The starting design is a 119-residue nanobody directed at human SET domain-containing protein 9 (SETD9).

Target sequence: MPGRLLRGLWQRWRRYKYRFVPWIALNLSHNPRTLRYVPEESKDKVISDEDVLGTLLKVFQALFLNDFNKQSEILSMLPESVKSKYQDLLAVEHQGVKLLENRHQQQSTFKPEEILYKTLGFSVAQATSSLISAGKGVFVTKGLVPKGAVVSMYPGTVYQKYEPIFFQSIGNPFIFRCLDGVLIDGNDKGISKVVYRSCNGRDRLGPLKMSDSTWLTSEIHNPLAVGQYVNNCSNDRAANVCYQEFDVPAVFPIELKQYLPNIAYSYDKQSPLRCVVLVALRDINQGEELFSNYYTIVS

Starting nanobody: QVQLQESGGGLVQPGGSLRLSCAASGFTFSDYSMGWVRQAPEKGLEWVSAITGSGGDTYYKDSVKGRFTVSRDNAKNTLYLQMNSLKPEDAAQYYCATYTEGSDYFDYRGQGTQVTVSS

Backbone model:
Amino acid sequence: MPGRLLRGLWQRWRRYKYRFVPWIALNLSHNPRTLRYVPEESKDKVISDEDVLGTLLKVFQALFLNDFNKQSEILSMLPESVKSKYQDLLAVEHQGVKLLENRHQQQSTFKPEEILYKTLGFSVAQATSSLISAGKGVFVTKGLVPKGAVVSMYPGTVYQKYEPIFFQSIGNPFIFRCLDGVLIDGNDKGISKVVYRSCNGRDRLGPLKMSDSTWLTSEIHNPLAVGQYVNNCSNDRAANVCYQEFDVPAVFPIELKQYLPNIAYSYDKQSPLRCVVLVALRDINQGEELFSNYYTIVS
Amino acid sequence: QVQLQESGGGLVQPGGSLRLSCAASGFTFSDYSMGWVRQAPEKGLEWVSAITGSGGDTYYKDSVKGRFTVSRDNAKNTLYLQMNSLKPEDAAQYYCATYTEGSDYFDYRGQGTQVTVSS
């Protein structure tokens, strides 16, 4: 009786671990921050999926409207049912063309981090970490982050649990493991960058972008897409954020997909796109660095 | 050098059909999303249809959905637009166009082909 139960659990573990053996073996020996994951014993979610979705839609809508004058080709492709959301802004734009000088005086668009601040009451950015050996970190640059707020997103190419990740895993400290074995490769360099760009180009539909590729550049359009640089907590630095998984619903607005910093490795319409957000565990003050609650292997 | 050449336009009666073709060269055709845009004298440039590089997904403007079909043959580097049940409102200069990664505006288009619908 006990041997049969243990054998079943051991077989499940054996199947699961072989997906990650090359990744673990190649990364653990050289980088103490290579294992990012939600531990199986952790609470699954701090806030609801509805709250995550509502926050992302609010931010992405504000980013879209900030660039409204540059979205003309996307607007021409929107279904009439979707275009109705923008009819008042389209009418003002036509009048603004006739009143170009007044429009020109109000023509300056805000930077994405300013839109984030205006929308959520805070802004974040990457900078040199307060940890000497950590390289980059993520900081609250403006405002106050309330407990339970979505603060950041983990960018990258999404691999289903049975998809191989071999060459991308070599020397790669930015692989994130979800509870169910989905992997997100958040590396903005090397083979990982090339793969993400290839997938982004594959899924583009004329002027409609199905994901954000700007997180790979110095000029990020989605200011939340810096989560790969959030460092793990330690004895000296208590966690103030946690990772939370989120599946993008099928009804997600097509015009806002351009701000999603994630893209599926293989073309598969049956699986929802996995995203990972970072959620504040407490109020976080201006100037504080973000540290994640979930365990990593440290040397 | 990228080259796009449209063909298949012409004069047709309302309710008629036309098939537009776009021959492409100078780039890896299957890597790029393609589409059809049109320009009528009283309207600006508008997207009619688009297709992903693989051909896996398509888009249609609401007014042409069900009447127009976009397709591509990646072995022949050719984009197609099958236009059925043509209306006078469909009369325009039709262009094929392509987008590269990261562009907010189409990078290339052809010279176009004229579609005229008259009774």
């Amino acid at each position: 009786m006990p041997g049969r139960l243990l054998r079943g659990l051991w077989q499940r573990w054996r199947r699961y671990k072989y997906r990650f053996v090359p990744w673990i073996a190649l990364n653990l020996s050289h980088n103490p921050r290579t294992l990012r994951y939600v531990p199986e014993e952790s609470k699954d979610k701090v806030i609801s999926d509805e709250d995550v979705l509502g926050t992302l839609l609010k931010v992405f809508q504000a980013l879209f409207l900030n660039d409204f004058n540059k979205q003309s080709e996307i607007l021409s492709m929107l279904p009439e049912s979707v275009k109705s959301k923008y009819q008042d802004l389209l009418a003002v734009e036509h009048q603004g063309v006739k009143l170009l000088e007044n429009r020109h005086q109000q023509q300056s668009t805000f930077k994405p981090e300013e839109i984030l601040y205006k929308t959520l009451g805070f802004s974040v950015a990457q900078a040199t970490s307060s940890l000497i050996s950590a390289g980059k970190g993520v900081f609250v640059t403006k405002g106050l982050v309330p407990k339970g707020a979505v603060v950041s997103m983990y960018p990258g190419t999404v691999y289903q649990k049975y998809e191989p990740i071999f060459f991308q895993s070599i020397g790669n400290p930015f692989i994130f493991r979800c509870l169910d074995g989905v992997l997100i490769d958040g590396n903005d360099k090397g083979i990982s960058k090339v793969v993400y760009r290839s997938c982004n180009g594959r899924d583009r539909l004329g002027p409609l972008k199905m994901s954000d590729s700007t997180w790979l550049t110095s000029e990020i359009h989605n200011p939340l897409a810096v989560g790969q640089y959030v460092n793990n907590c330690s004895n000296d630095r208590a966690a103030n954020v946690c990772y939370q998984e989120f599946d993008v619903p099928a009804v997600f607005p097509i015009e806002l997909k351009q701000y999603l910093p994630n893209i599926a490795y293989s073309y598969d319409k049956q699986s929802p796109l996995r995203c990972v957000v970072l959620v504040a565990l407490r109020d976080i003050n201006q100037g504080e660095e973000l540290f994640s609650n979930y365990y990593t292997i440290v040397s | 050098q990228v080259q796009l050449q449209e063909s298949g336009g012409g004069l047709v009666q309302p309710g008629g059909s036309l098939r537009l073709s776009c021959a492409a060269s100078g780039f890896t055709f299957s890597d790029y999303s393609m589409g059809w845009v049109r320009q009528a004298p009283e309207k600006g440039l508008e997207w009619v249809s688009a297709i992903t590089g693989s051909g896996g997904d398509t888009y249609y403007k609401d007014s042409v959905k069900g009447r127009f079909t976009v397709s591509r043959d990646n072995a022949k580097n050719t984009l197609y637009l099958q236009m059925n049940s043509l209306k006078p409102e469909d009369a325009a200069q039709y262009y094929c166009a392509t987008y590269t990664e990261g562009s907010d505006y189409f990078d290339y288009r052809g010279q176009g082909t004229q579609v005229t619908v008259s009774s």

All structures and effects of sequence changes are computed predictions, not measurements. Numbering runs sequentially along each chain, with no antibody scheme, and residues belong to the nanobody unless marked as the target's.

The nanobody sits over the target loop from Arg204 to Pro207. Ser33 hydrogen-bonds to the loop's backbone, Ala50, Thr52 and Tyr59 gather around target Leu205, and Trp47 and Tyr99 meet target Pro207. Trp47 and Tyr59 also rest against target Met77. Salt bridges join Asp57, Glu101 and Asp104 to target Lys269, Arg197 and Lys209, respectively. Each variant is built on the reference, the best design so far, and compared with it.

## Variant 1

A50T/Y59L/T98K is predicted to bind more weakly. In the reference, Ala50 and Tyr59 both touch target Leu205, Tyr59 hydrogen-bonds to the backbone of target Met77, and Thr98 makes no lasting contact. The variant cannot be placed reliably, so disruption of this hydrophobic patch is only a plausible explanation.

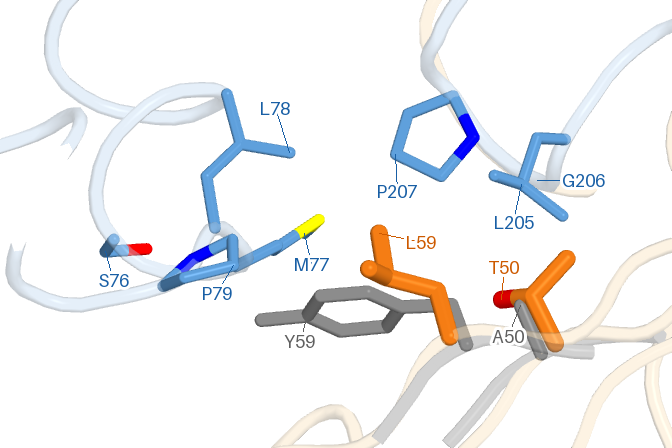
Y59L and A50T near target Met77 and Leu205, with old side chains in gray, new ones in orange and target residues in blue. Each close-up shows one of several predicted models, with close polar atoms joined by dashes; only those that persist from model to model count as bonds in the text.

## Variant 2

T52D/D57E/G102N is expected to reduce affinity sharply. Thr52 originally lies against target Asp203 and Leu205, Asp57 engages target Tyr267 and Lys269, and Gly102 only grazes the surface. No dependable pose emerges for the variant. A carboxylate at 52, between an acid and a hydrophobic side chain, could be costly, but its effect is not isolated.

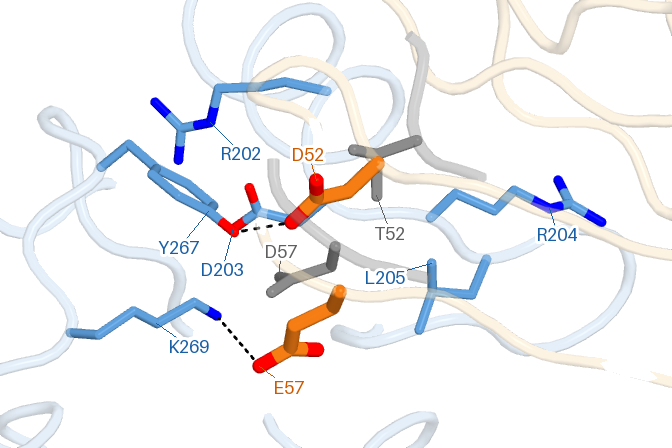
T52D and D57E with target Asp203, Leu205, Tyr267 and Lys269.

## Variant 3

With G35Y/T98R/Y99G, predicted affinity is essentially unchanged. The nanobody adopts a different pose. Tyr99's hydrogen bond to target Glu73 and its packing on the loop disappear, while Tyr35 gains a hydrogen bond to the backbone of target Gly206. Arg98 has no steady partner. Gain and loss may cancel, and the starting design remains the reference.

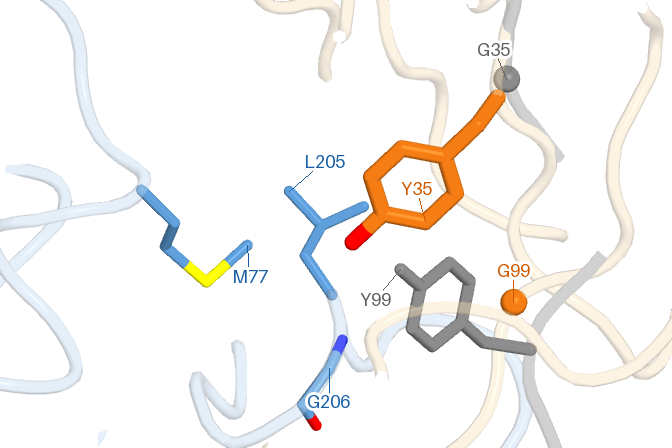
Y99G and G35Y near target Met77, Leu205 and Gly206, with the old binder laid onto the new pose.

## Variant 4

G35S/G53W/T98R is predicted to boost binding greatly and becomes the reference. Side chains now make contacts where two glycines offered little: Ser35 hydrogen-bonds to the backbone of target Gly206, and Trp53 lies against target Tyr267 and Lys269. Arg98 again makes no regular contact.

The pose also shifts. Ser33 trades its earlier hydrogen bonds for a backbone-to-backbone bond with target Arg202, Tyr32 settles against that arginine, and Asp31 reaches target Tyr267, while Asp57 loses its salt bridge. The benefit may come from this overall reseating, and no single replacement can take the credit.

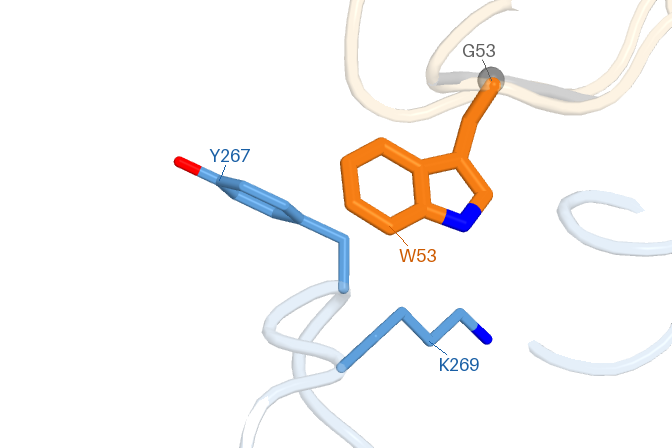
G53W beside target Tyr267 and Lys269, with the old binder laid onto the new pose.

## Variant 5

D31Y/S35N is expected to enhance affinity, and both replacements carry forward. Each position keeps its partner, target Tyr267 for Tyr31 and the backbone of target Gly206 for Asn35. Trp53 moves from target Lys269 to Asp268 and gains a hydrogen bond to the backbone of target Tyr267, while Ser33 now touches target Leu205. Aromatic packing at 31 or the amide's longer reach at 35 could account for the gain.

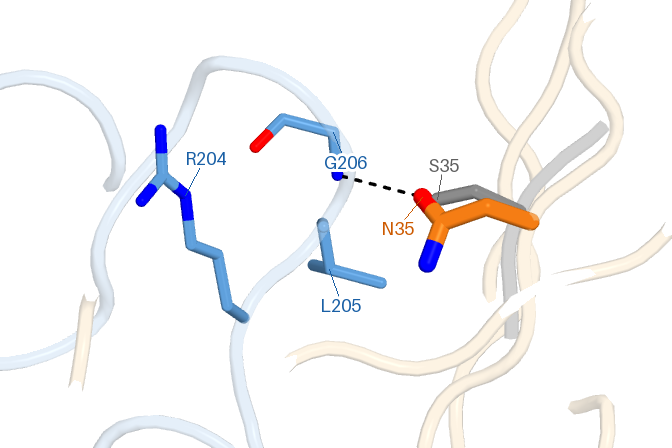
S35N beside target Arg204, Leu205 and Gly206.

## Variant 6

W53K leaves predicted binding about the same and is not kept. Lysine retains the hydrogen bond to the backbone of target Tyr267, but gives up the ring's packing and brings a positive charge near target Arg202. Tyr31 and Tyr59 gain contacts as Ser33 and Tyr99 lose some. The indole itself appears dispensable.

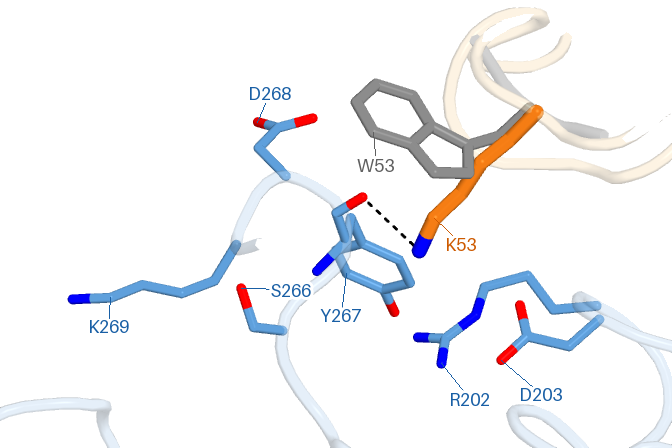
W53K with target Arg202, Tyr267 and Asp268.

## Variant 7

G102D is expected to have little effect on affinity, so the reference stands. Where glycine only brushes target Arg197, aspartate packs against it and forms a salt bridge. Meanwhile Tyr31 loses its contact with target Tyr267 and Trp53 rearranges, which may offset the new charge pair.

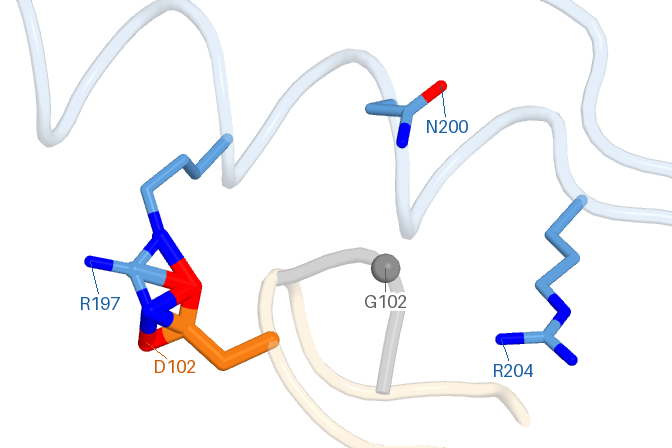
G102D with target Arg197, Asn200 and Arg204.

## Variant 8

Y31W/G102D/Y105R is predicted to bind about as tightly as the reference and is set aside. Asp102 pairs with target Arg197 and hydrogen-bonds to target Ser213. The bulkier Trp31, however, loses the packing on target Tyr267 and only skims target Arg202. Neither side chain at 105 engages the target consistently.

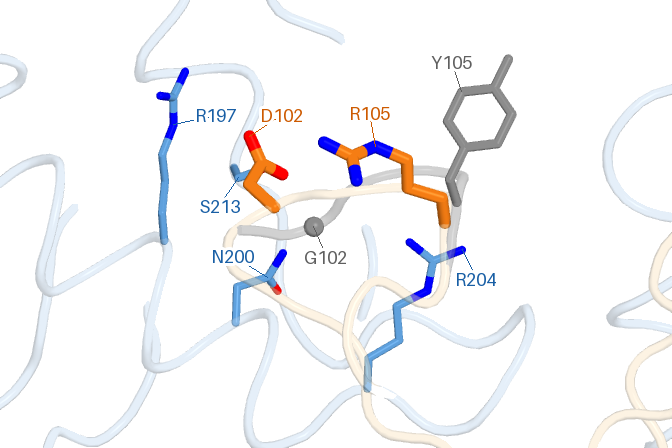
G102D and Y105R with target Arg197, Asn200, Arg204 and Ser213.

## Variant 9

Predicted affinity holds level with S30R/W53S/G102D, leaving the reference in place. Arg30 reaches target Tyr267 with a hydrogen bond. Asp102 hydrogen-bonds to target Arg197, Asn200 and Ser213 and forms a salt bridge with target Lys209. Ser53 surrenders tryptophan's hold on target Tyr267 and Asp268, possibly balancing those additions.

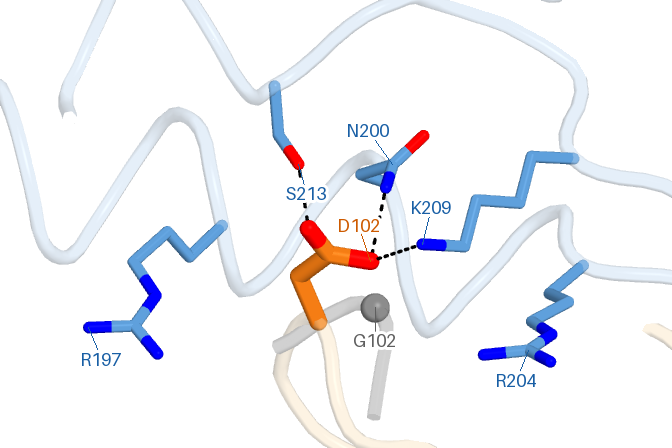
G102D among target Arg197, Asn200, Lys209 and Ser213.

## Variant 10

N35S/W53G/S54E is predicted to diminish binding severely. Position 35 loses its hydrogen bond to target Gly206, Ser33 comes away from target Asp203 and Leu205, and Tyr31 leaves target Tyr267. The backbones of Gly53 and Glu54 bond to that tyrosine, evidently without compensating. Since Ser35 makes the loop hydrogen bond in variant 4, the combination may be at fault, perhaps through a flexible glycine at 53 loosening the fit.

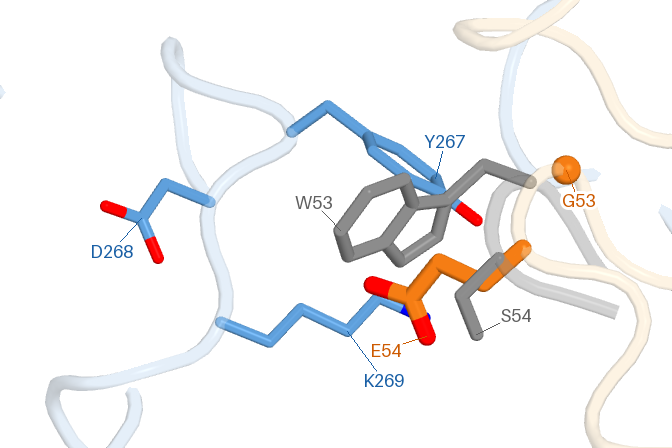
W53G and S54E beside target Tyr267, Asp268 and Lys269.

## Variant 11

R98K/E101Y is predicted to bind slightly more tightly and becomes the reference. Glu101 rests against target Arg197, whereas Tyr101 reaches target Val194 on the same helix. Position 98 has no steady target contact before or after. Added nonpolar packing by the ring is the likelier cause, although the replacements are not tested separately.

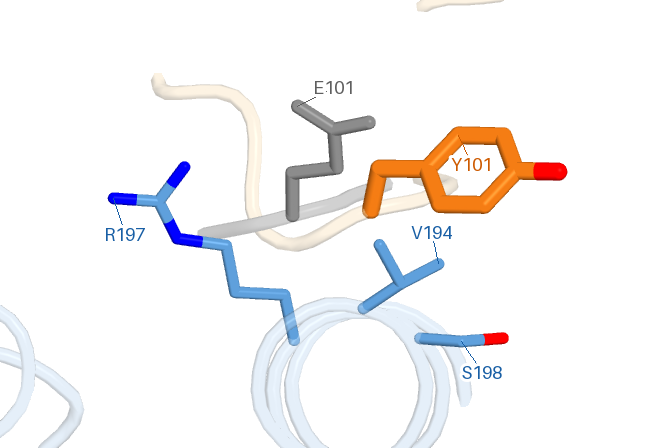
E101Y with target Val194, Arg197 and Ser198.

## Variant 12

S30R/G102D is expected to enhance affinity slightly, and the pair carries forward. Two marginal contacts become specific ones: Arg30 hydrogen-bonds to target Tyr267, while Asp102 forms a salt bridge with target Arg197 and hydrogen bonds with target Asn200 and Ser213. Variant 9 contains the same pair without a net gain, so the benefit may depend on context, such as Trp53 or Tyr101.

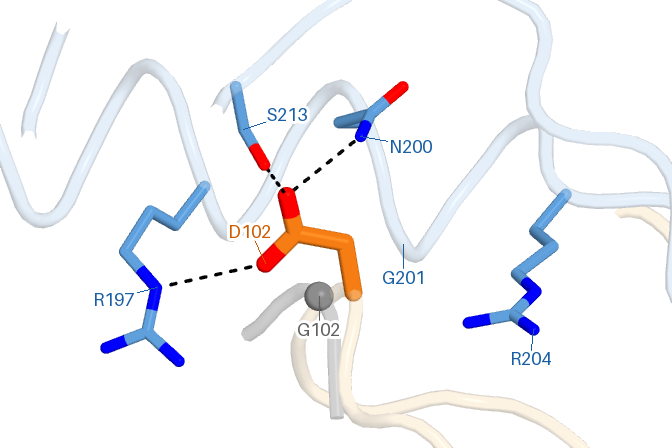
G102D with target Arg197, Asn200, Gly201 and Ser213.

## Variant 13

D102L makes no appreciable difference to predicted binding, and Asp102 stays. Leucine loses the aspartate's salt bridge and hydrogen bonds and finds no stable partner. Elsewhere, Tyr99 gains a hydrogen bond to target Arg204, and Lys65 loses its bonds to the target backbone but also its proximity to target Lys83. The contacts do not readily explain this tolerance, which suggests that the polar network at 102 adds little.

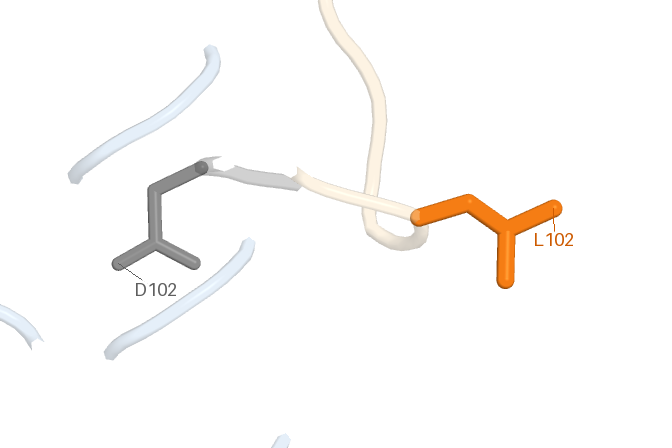
D102L with the old binder laid onto the new pose and no target residue close enough to draw.

## Variant 14

For R30D/W53S/S54E, expected affinity stays near that of the reference, which is retained. Asp30 and Ser53 lose their predecessors' hydrogen bonds to target Tyr267, and Glu54 scarcely reaches target Lys269. New hydrogen bonds from Ser33 to the backbone of target Asp203 and from Tyr99 to target Arg204 may compensate.

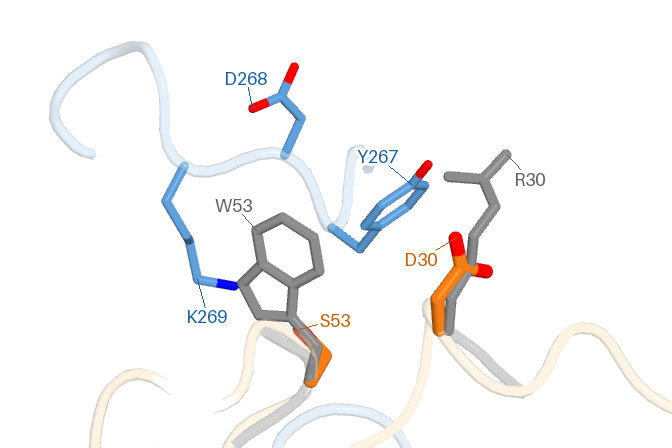
W53S and R30D near target Tyr267, Asp268 and Lys269.

## Variant 15

W53S/S54E/Y105R is predicted to leave binding much as it is and is not adopted. Trp53's packing is lost, Ser53 and Glu54 only graze target Tyr267, and Arg105 finds no partner. Ser33 gains contact with target Leu205, while Tyr59, Lys65 and Tyr101 shed contacts. Glu54 is again tolerated, which argues against it being the sole cause of the loss in variant 10.

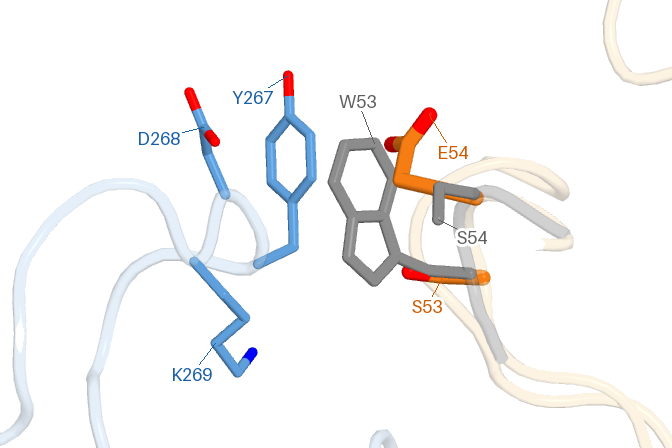
W53S and S54E near target Tyr267, Asp268 and Lys269.

## The resulting design

The best design is variant 12, which carries S30R/D31Y/G35N/G53W/T98K/E101Y/G102D relative to the start. It is predicted to bind far more tightly than the starting nanobody, through a confidently modelled interface.

Final sequence: QVQLQESGGGLVQPGGSLRLSCAASGFTFRYYSMNWVRQAPEKGLEWVSAITWSGGDTYYKDSVKGRFTVSRDNAKNTLYLQMNSLKPEDAAQYYCAKYTYDSDYFDYRGQGTQVTVSS

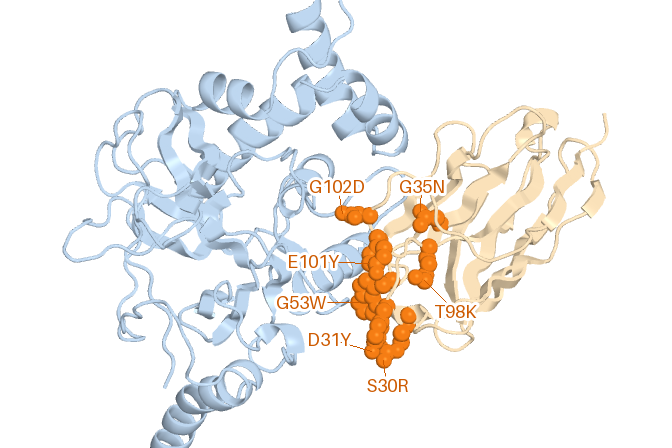
The whole final complex, with the target in pale blue, the binder in pale orange and side chains that differ from the start as orange spheres.

## What SETD9 wants from a binder

The predictions favor a close fit to the target segment from Arg202 to Pro207. Its backbone offers hydrogen bonds to Ser33, Tyr99 and a polar side chain at 35, asparagine in the best design. Target Met77, Leu205 and Pro207 form a hydrophobic patch suited to aromatic residues at 47 and 59 and small, uncharged ones at 50 and 52.

The edges are more permissive. Near target Tyr267, the best design uses Arg30, Tyr31 and Trp53, though lysine or serine can serve at 53. Tyrosine at 101 suits the helix at target Val194. Acids at 102 and 104 complement target Arg197 and Lys209, but leucine at 102 does about as well, so an extra salt bridge need not improve predicted affinity.

The predictions disfavor combinations that alter Ala50 and Tyr59, place an acid at 52 beside target Asp203, or pair glycine at 53 with a shortened side chain at 35. Each warning comes from several simultaneous replacements, so individual blame remains uncertain.